# Mutating a minibinder against a GAF domain-containing protein

Target, a GAF domain-containing protein from the Terrabacteria group (possibly one domain of it): MFQPFPKSKNIEDNFKLLFQAQSGLLAAEQDRLATLANMSALLNYFLDDINWVGFYLLDTNNPDTLLLGPFQGLPACTRIAIGKGVCGTAAAQNQTLNIADVHQFPGHIACDANSRSELVVPLVENHKVIGVLDIDAPITARFSAAEQTYIEEFVAKLMNQLAAENEVPA

Starting minibinder, 73 residues: RLTEAERRVFRLANEDPAAFIRSRPPTDELQFVYFLANFLRMRAEGLGDERRAEALRRLVEEAREELERRRRQ

Here is the predicted structure of the unmutated complex.
Amino acid sequence: MFQPFPKSKNIEDNFKLLFQAQSGLLAAEQDRLATLANMSALLNYFLDDINWVGFYLLDTNNPDTLLLGPFQGLPACTRIAIGKGVCGTAAAQNQTLNIADVHQFPGHIACDANSRSELVVPLVENHKVIGVLDIDAPITARFSAAEQTYIEEFVAKLMNQLAAENEVPA
Amino acid sequence: RLTEAERRVFRLANEDPAAFIRSRPPTDELQFVYFLANFLRMRAEGLGDERRAEALRRLVEEAREELERRRRQ
């Protein structure tokens, strides 16, 4: 069982701990599924006041659709069309969406009725969106601009490592 | 095939974790070693490699104790 190190009350220090945990996980595991599963667990552990965190990945059999990947939280929508909802819109635009109030987002897909704000960051490989990281919170405006930057950095580190692993000679 | 980071952690675990702590590594390096050793320990336990898991448990504990000591300073 993972023996957690105590989180920090200071937001910046807490993200530094998260990044060190991320680096450790990336060094310990090269399988994509296992890595994404534990990335969702790390985010769920380190981020307070969230109710869902996970990945949606482009469905290789149906490229107009994001398919539910590894996550933490209540059961969620298994498929989201590209261009629909916050996740589908972020993927279509290749743009982070930081939604302070999901009830104000036209076409929001309410997979969990308790969600009030949402941060979605595209996963980009070889200049193409291959999925999104999606984080929901039960309070409005949960994710500050600084926290968005940290989470974008988290995704960048993940994608850089995954790209490097694909390029390592056998 | 082991990465360089994995090889280093296995050396630290098998040689002398307390000596590593006494060398006073920077906190960010110690945090990385702690998390990597902890994930490798869980992998070793899942695979039934008890000798490796035991060695990694000692390194994990030494690193955790030192990180907590530094946090209280």

The site combines the target's N-terminal loop, including M1, F2, Q3 and F5, with a helical surface running from L17 to A28. Binder helix 3 lies across both, while helix 4 meets the loop. All structures and binding outcomes here are computed predictions rather than measurements.

1. What does E6V/F35L do to the starting design? It is predicted to impair binding severely. Binder F35, in helix 3, rests against target F2, F5, Q20 and A21, whereas E6, in helix 1, only grazes the target. The mutant cannot be placed reliably. Leucine may fill the ring's space poorly, but the two mutations are not separated. The starting design remains the incumbent, the best so far.

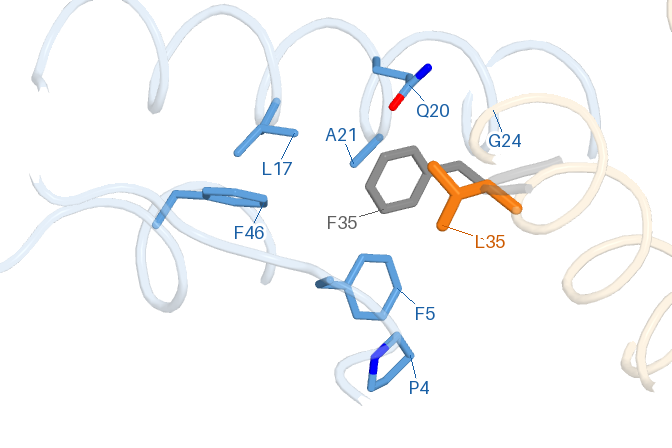
F35L near target F5, Q20 and A21, with the old side chain gray, the new one orange and target residues blue. Only one of the repeated predictions is pictured each time, with dashes for its possible hydrogen bonds; the text follows the consensus of the predictions, so the two can differ.

2. How does D28Q/F39W, in helix 3, fare? It scores far below the incumbent. Binder D28 makes a backbone hydrogen bond with target Q20, and binder F39 nestles against target F2, G24 and L25. No dependable complex emerges for the mutant. Tryptophan may be too bulky here, though D28Q could also contribute.

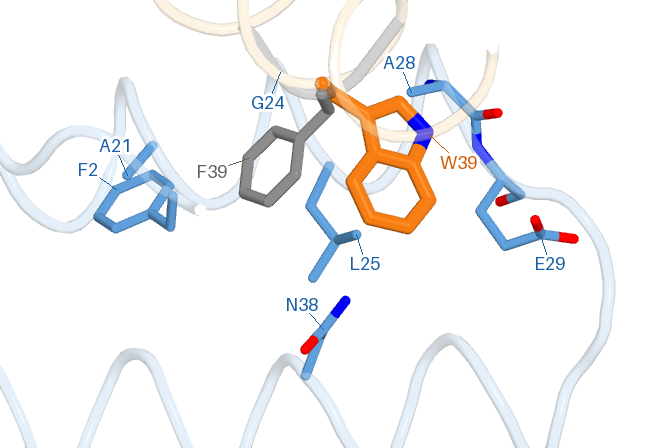
F39W, overlaid on the earlier pose, near target F2, G24 and L25.

3. What follows from E68K, in helix 4? Predicted binding is greatly impaired. Binder E68 merely brushes target P6, yet reversing its charge leaves the binder's placement uncertain. So slight a contact does not explain the result.

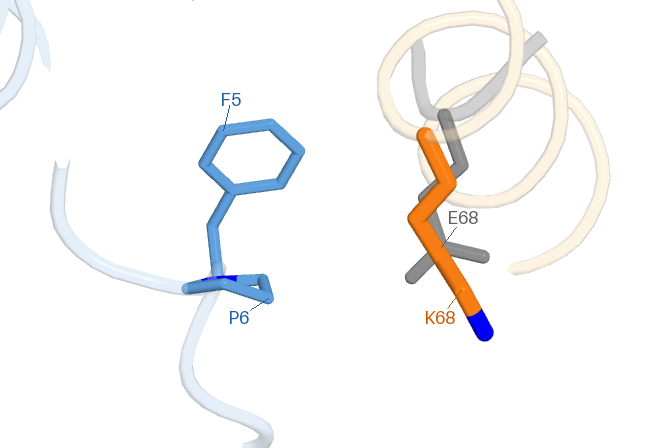
E68K beside target F5 and P6.

4. Where does Y34F/F35Y/R64L land? It scores below the incumbent, with no trustworthy pose. Binder Y34 and R64, in helices 3 and 4, hydrogen-bond to the backbone of target Q3, and R64 also to that of target P4. The mutations remove those donors and add a hydroxyl to the packed ring at binder position 35. Any of the three could be responsible.

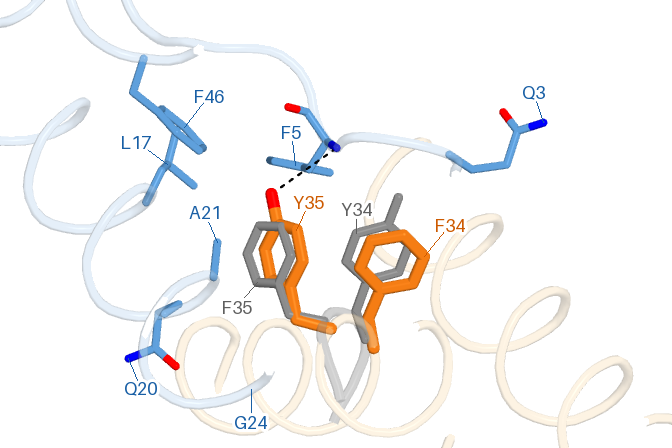
Y34F and F35Y near target Q3, F5, Q20 and A21.

5. What is the effect of E6K/M42I? It is predicted to improve binding and becomes the incumbent. Where glutamate hardly reached, the longer binder K6 lies against target A27 and hydrogen-bonds to Q30. In helix 3, binder I42 keeps methionine's contact with target F2 but loses M1. Binder L2 also gains target A27 and Q161, and binder N38 gains target F2. Both mutations carry forward, with neither credited alone.

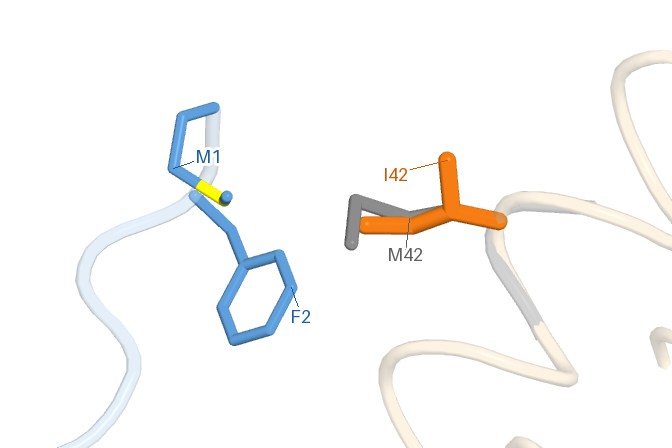
M42I beside target M1 and F2.

6. How does L2W/F35L compare? It falls far below the new incumbent. Binder L2, in a loop, touches target A27 and Q161, while binder F35 covers target F5, Q20 and A21. The mutant has no reliable placement. A second loss involving F35L suggests that the ring matters, although the bulky tryptophan clouds that inference.

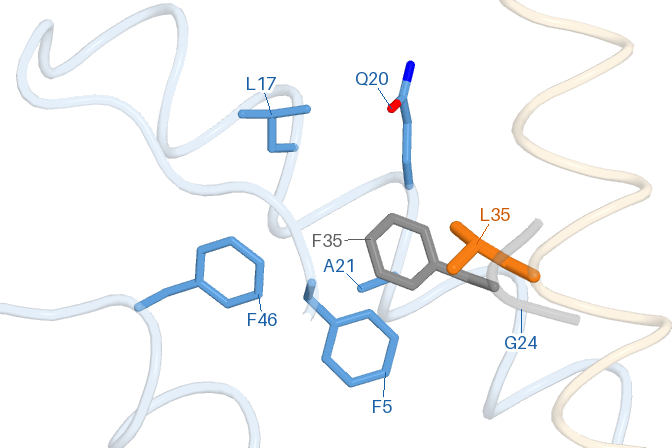
F35L among target F5, L17, Q20 and A21.

7. What happens with D28H/E68F? The pair is predicted to impair binding sharply. Binder H28, like the aspartate, only skims target Q20. Binder F68 gains packing against target P6, but the incumbent's salt bridge from binder R43 to target E29 disappears. Removing two acidic side chains may cost more than the new nonpolar contact repays.

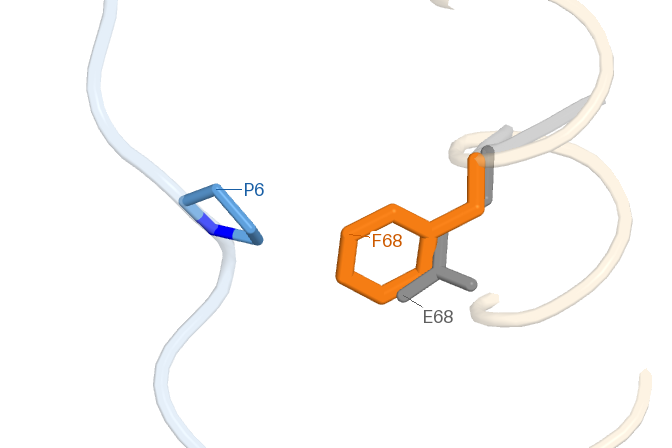
E68F next to target P6.

8. What does Q31E/R41P/R43F do in helix 3? It scores far below the incumbent, and its pose is unresolved. Binder Q31 leans on target L17 and Q20, while binder R43 bonds to the backbone of target A28 and pairs with E29. Phenylalanine can make neither polar link. Binder R41 scarcely meets target F2, but proline there could distort the helix.

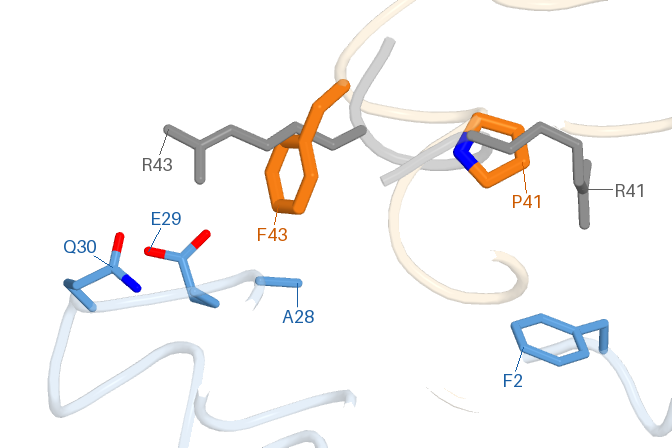
R41P and R43F, overlaid on the earlier pose, near target F2, A28 and E29.

9. How is predicted binding affected by F39G? It is heavily impaired. Binder F39 spans target F2, G24, L25 and L42, and without the ring no convincing complex is modelled. Glycine probably leaves this hydrophobic patch uncovered and may also loosen helix 3.

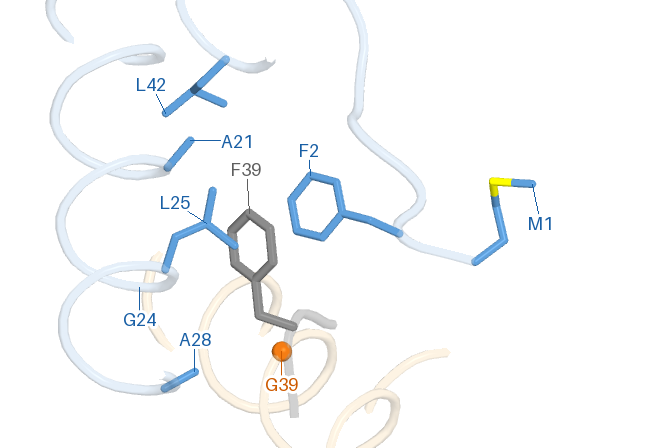
F39G facing target F2, G24, L25 and L42.

10. What about L40H, one position along? This mutant scores far below the incumbent. Binder L40 sits against target A28, while the histidine version cannot be positioned with confidence. A polar ring is plausibly a poor partner for alanine's methyl group.

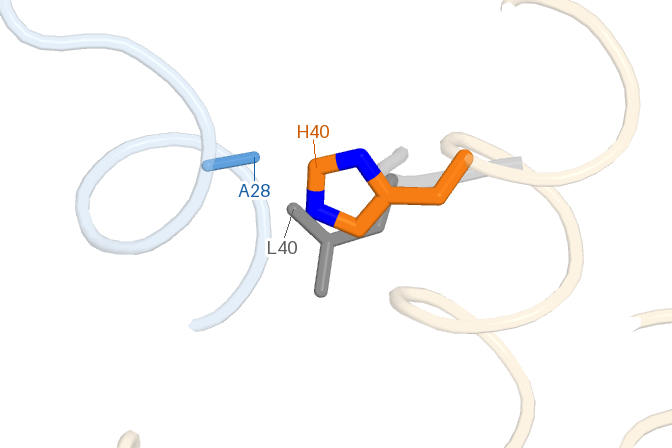
L40H beside target A28.

11. Where does L2E/F10Y/R41S stand? It scores above the incumbent and replaces it. Binder position 2 gives up target A27 and Q161, position 41 loses its faint touch on target F2, and position 10, in helix 1, still has no steady contact. Elsewhere, binder E45 gains a hydrogen bond to the backbone of target M1 and binder V60 meets target Q3, although binder R43 loses its salt bridge. The benefit appears indirect and cannot be assigned to one mutation.

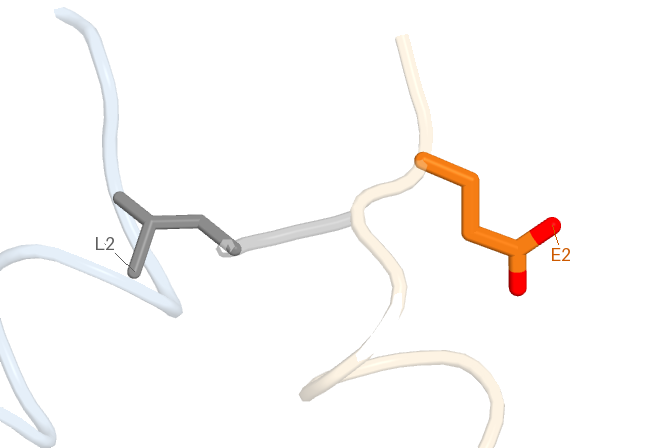
L2E with the two binders superimposed and no target residue near enough to draw.

12. What comes of N38A/E45D, in helix 3? It is predicted to impair binding. Binder A38 still touches target F2 but loses asparagine's packing and backbone hydrogen bond at target Q3. The shorter binder D45 no longer bonds to target M1, and binder V60 loses target Q3. Together, these changes suggest that the loop's backbone suits polar side chains with enough reach.

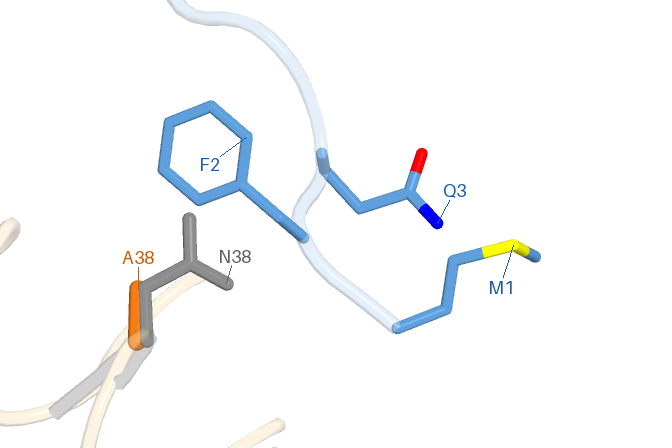
N38A alongside target M1, F2 and Q3.

13. How does L36I fare? It scores far below the incumbent. Binder L36, in helix 3, covers target G24, A27 and A28. Isoleucine misses A28, and binder F32 also loses target G24. Since the two side chains are isomers, shape is the likely cause: branching nearer the backbone seems to fit these small residues less well.

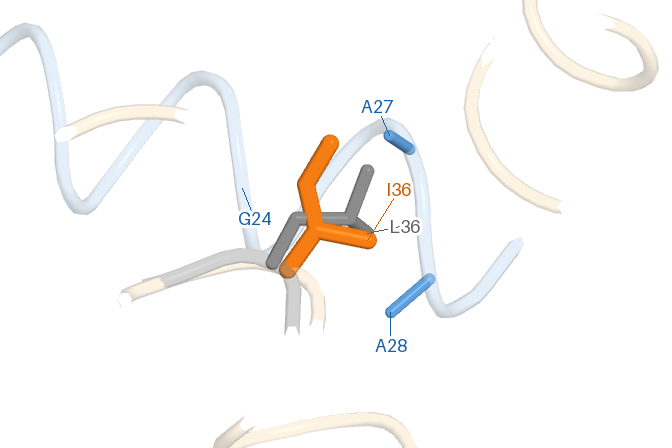
L36I against target G24, A27 and A28.

14. What does F35T do? It is predicted to impair binding greatly. Binder F35 lies over target F5, Q20 and A21, whereas the threonine mutant has no clear docking position. A small, polar side chain probably cannot replace that broad surface. This single mutation supports the earlier hints from leucine and tyrosine that phenylalanine is preferred.

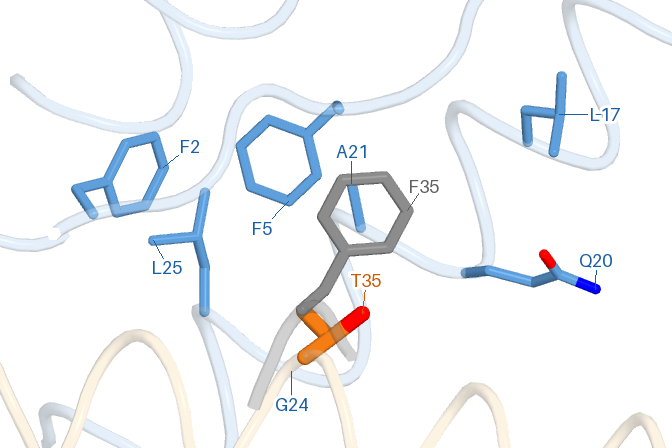
F35T near target F5, Q20 and A21.

15. What results from Y34F alone? Predicted binding improves, making this mutant the incumbent. Binder F34 keeps its ring against target F5 while giving up the hydrogen bond to the Q3 backbone. Target F5 gains binder E68 but loses binder F35, and binder R71 stops packing against target P6. The hydroxyl's bond may not repay the cost of shedding water. In hindsight, mutant 4 more likely suffers from F35Y or R64L.

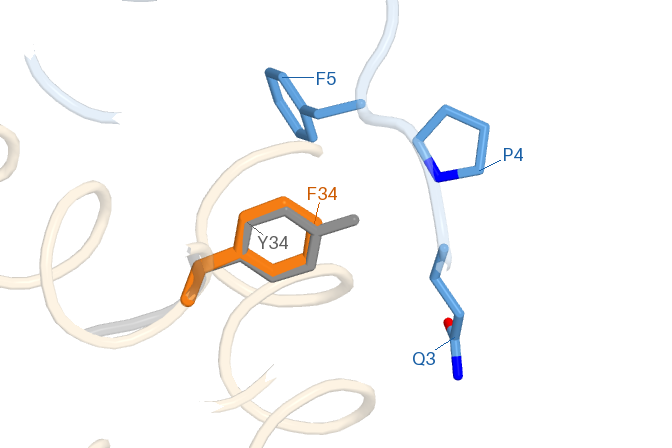
Y34F beside target Q3, P4 and F5.

16. How does F32Y/F34Y compare? It scores far below the incumbent. Binder Y32, in helix 3, retains target S23 and G24 but loses A27. Restoring binder Y34 comes with a reversal of the contact changes in mutant 15, and binder D28 regains its backbone bond with target Q20. The drop seems larger than the reversion alone would explain, suggesting that a hydroxyl is also unwelcome at binder position 32.

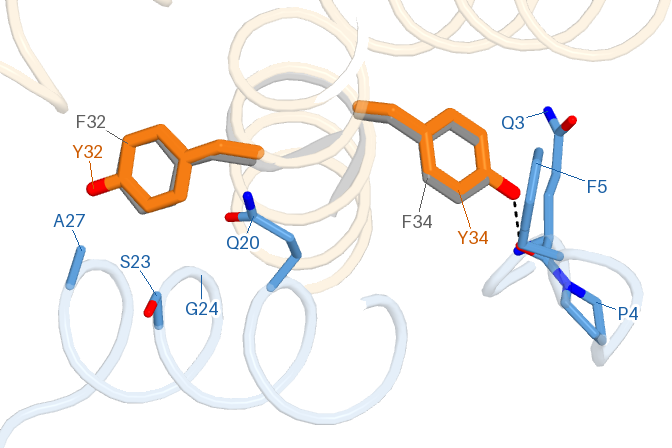
F32Y and F34Y near target Q3, F5, S23, G24 and A27.

The best design is mutant 15, which carries L2E/E6K/F10Y/Y34F/R41S/M42I and scores far above the start, with a confidently predicted interface.

Its sequence is: RETEAKRRVYRLANEDPAAFIRSRPPTDELQFVFFLANFLSIRAEGLGDERRAEALRRLVEEAREELERRRRQ

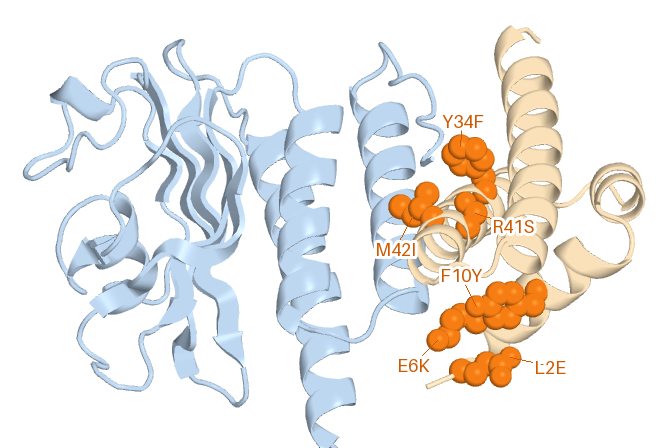
The final complex, with the target pale blue, the binder pale orange and side chains that differ from the start as orange spheres.

Against this target, the predictions favor a closely fitted hydrophobic face on binder helix 3. Phenylalanines at 32, 35 and 39 and leucines at 36 and 40 cover the target helix around its small residues A21, G24, A27 and A28. Along the target's N-terminal loop, they favor phenylalanine at binder position 34 against target F5, and accept isoleucine at 42 against target M1 and F2. Helix 4 adds further packing around target F5.

Around this core, the favored design uses polar binder residues N38, R43, E45 and R71 to bond to the target's backbone, though these are not tested singly. The predictions argue against shrinking binder F35 or F39, shifting the branch of L36, putting histidine at 40 or lysine at 68, and shortening N38 and E45 together. Less certainly, they also disfavor hydroxyls on rings 32 and 35, and proline within helix 3.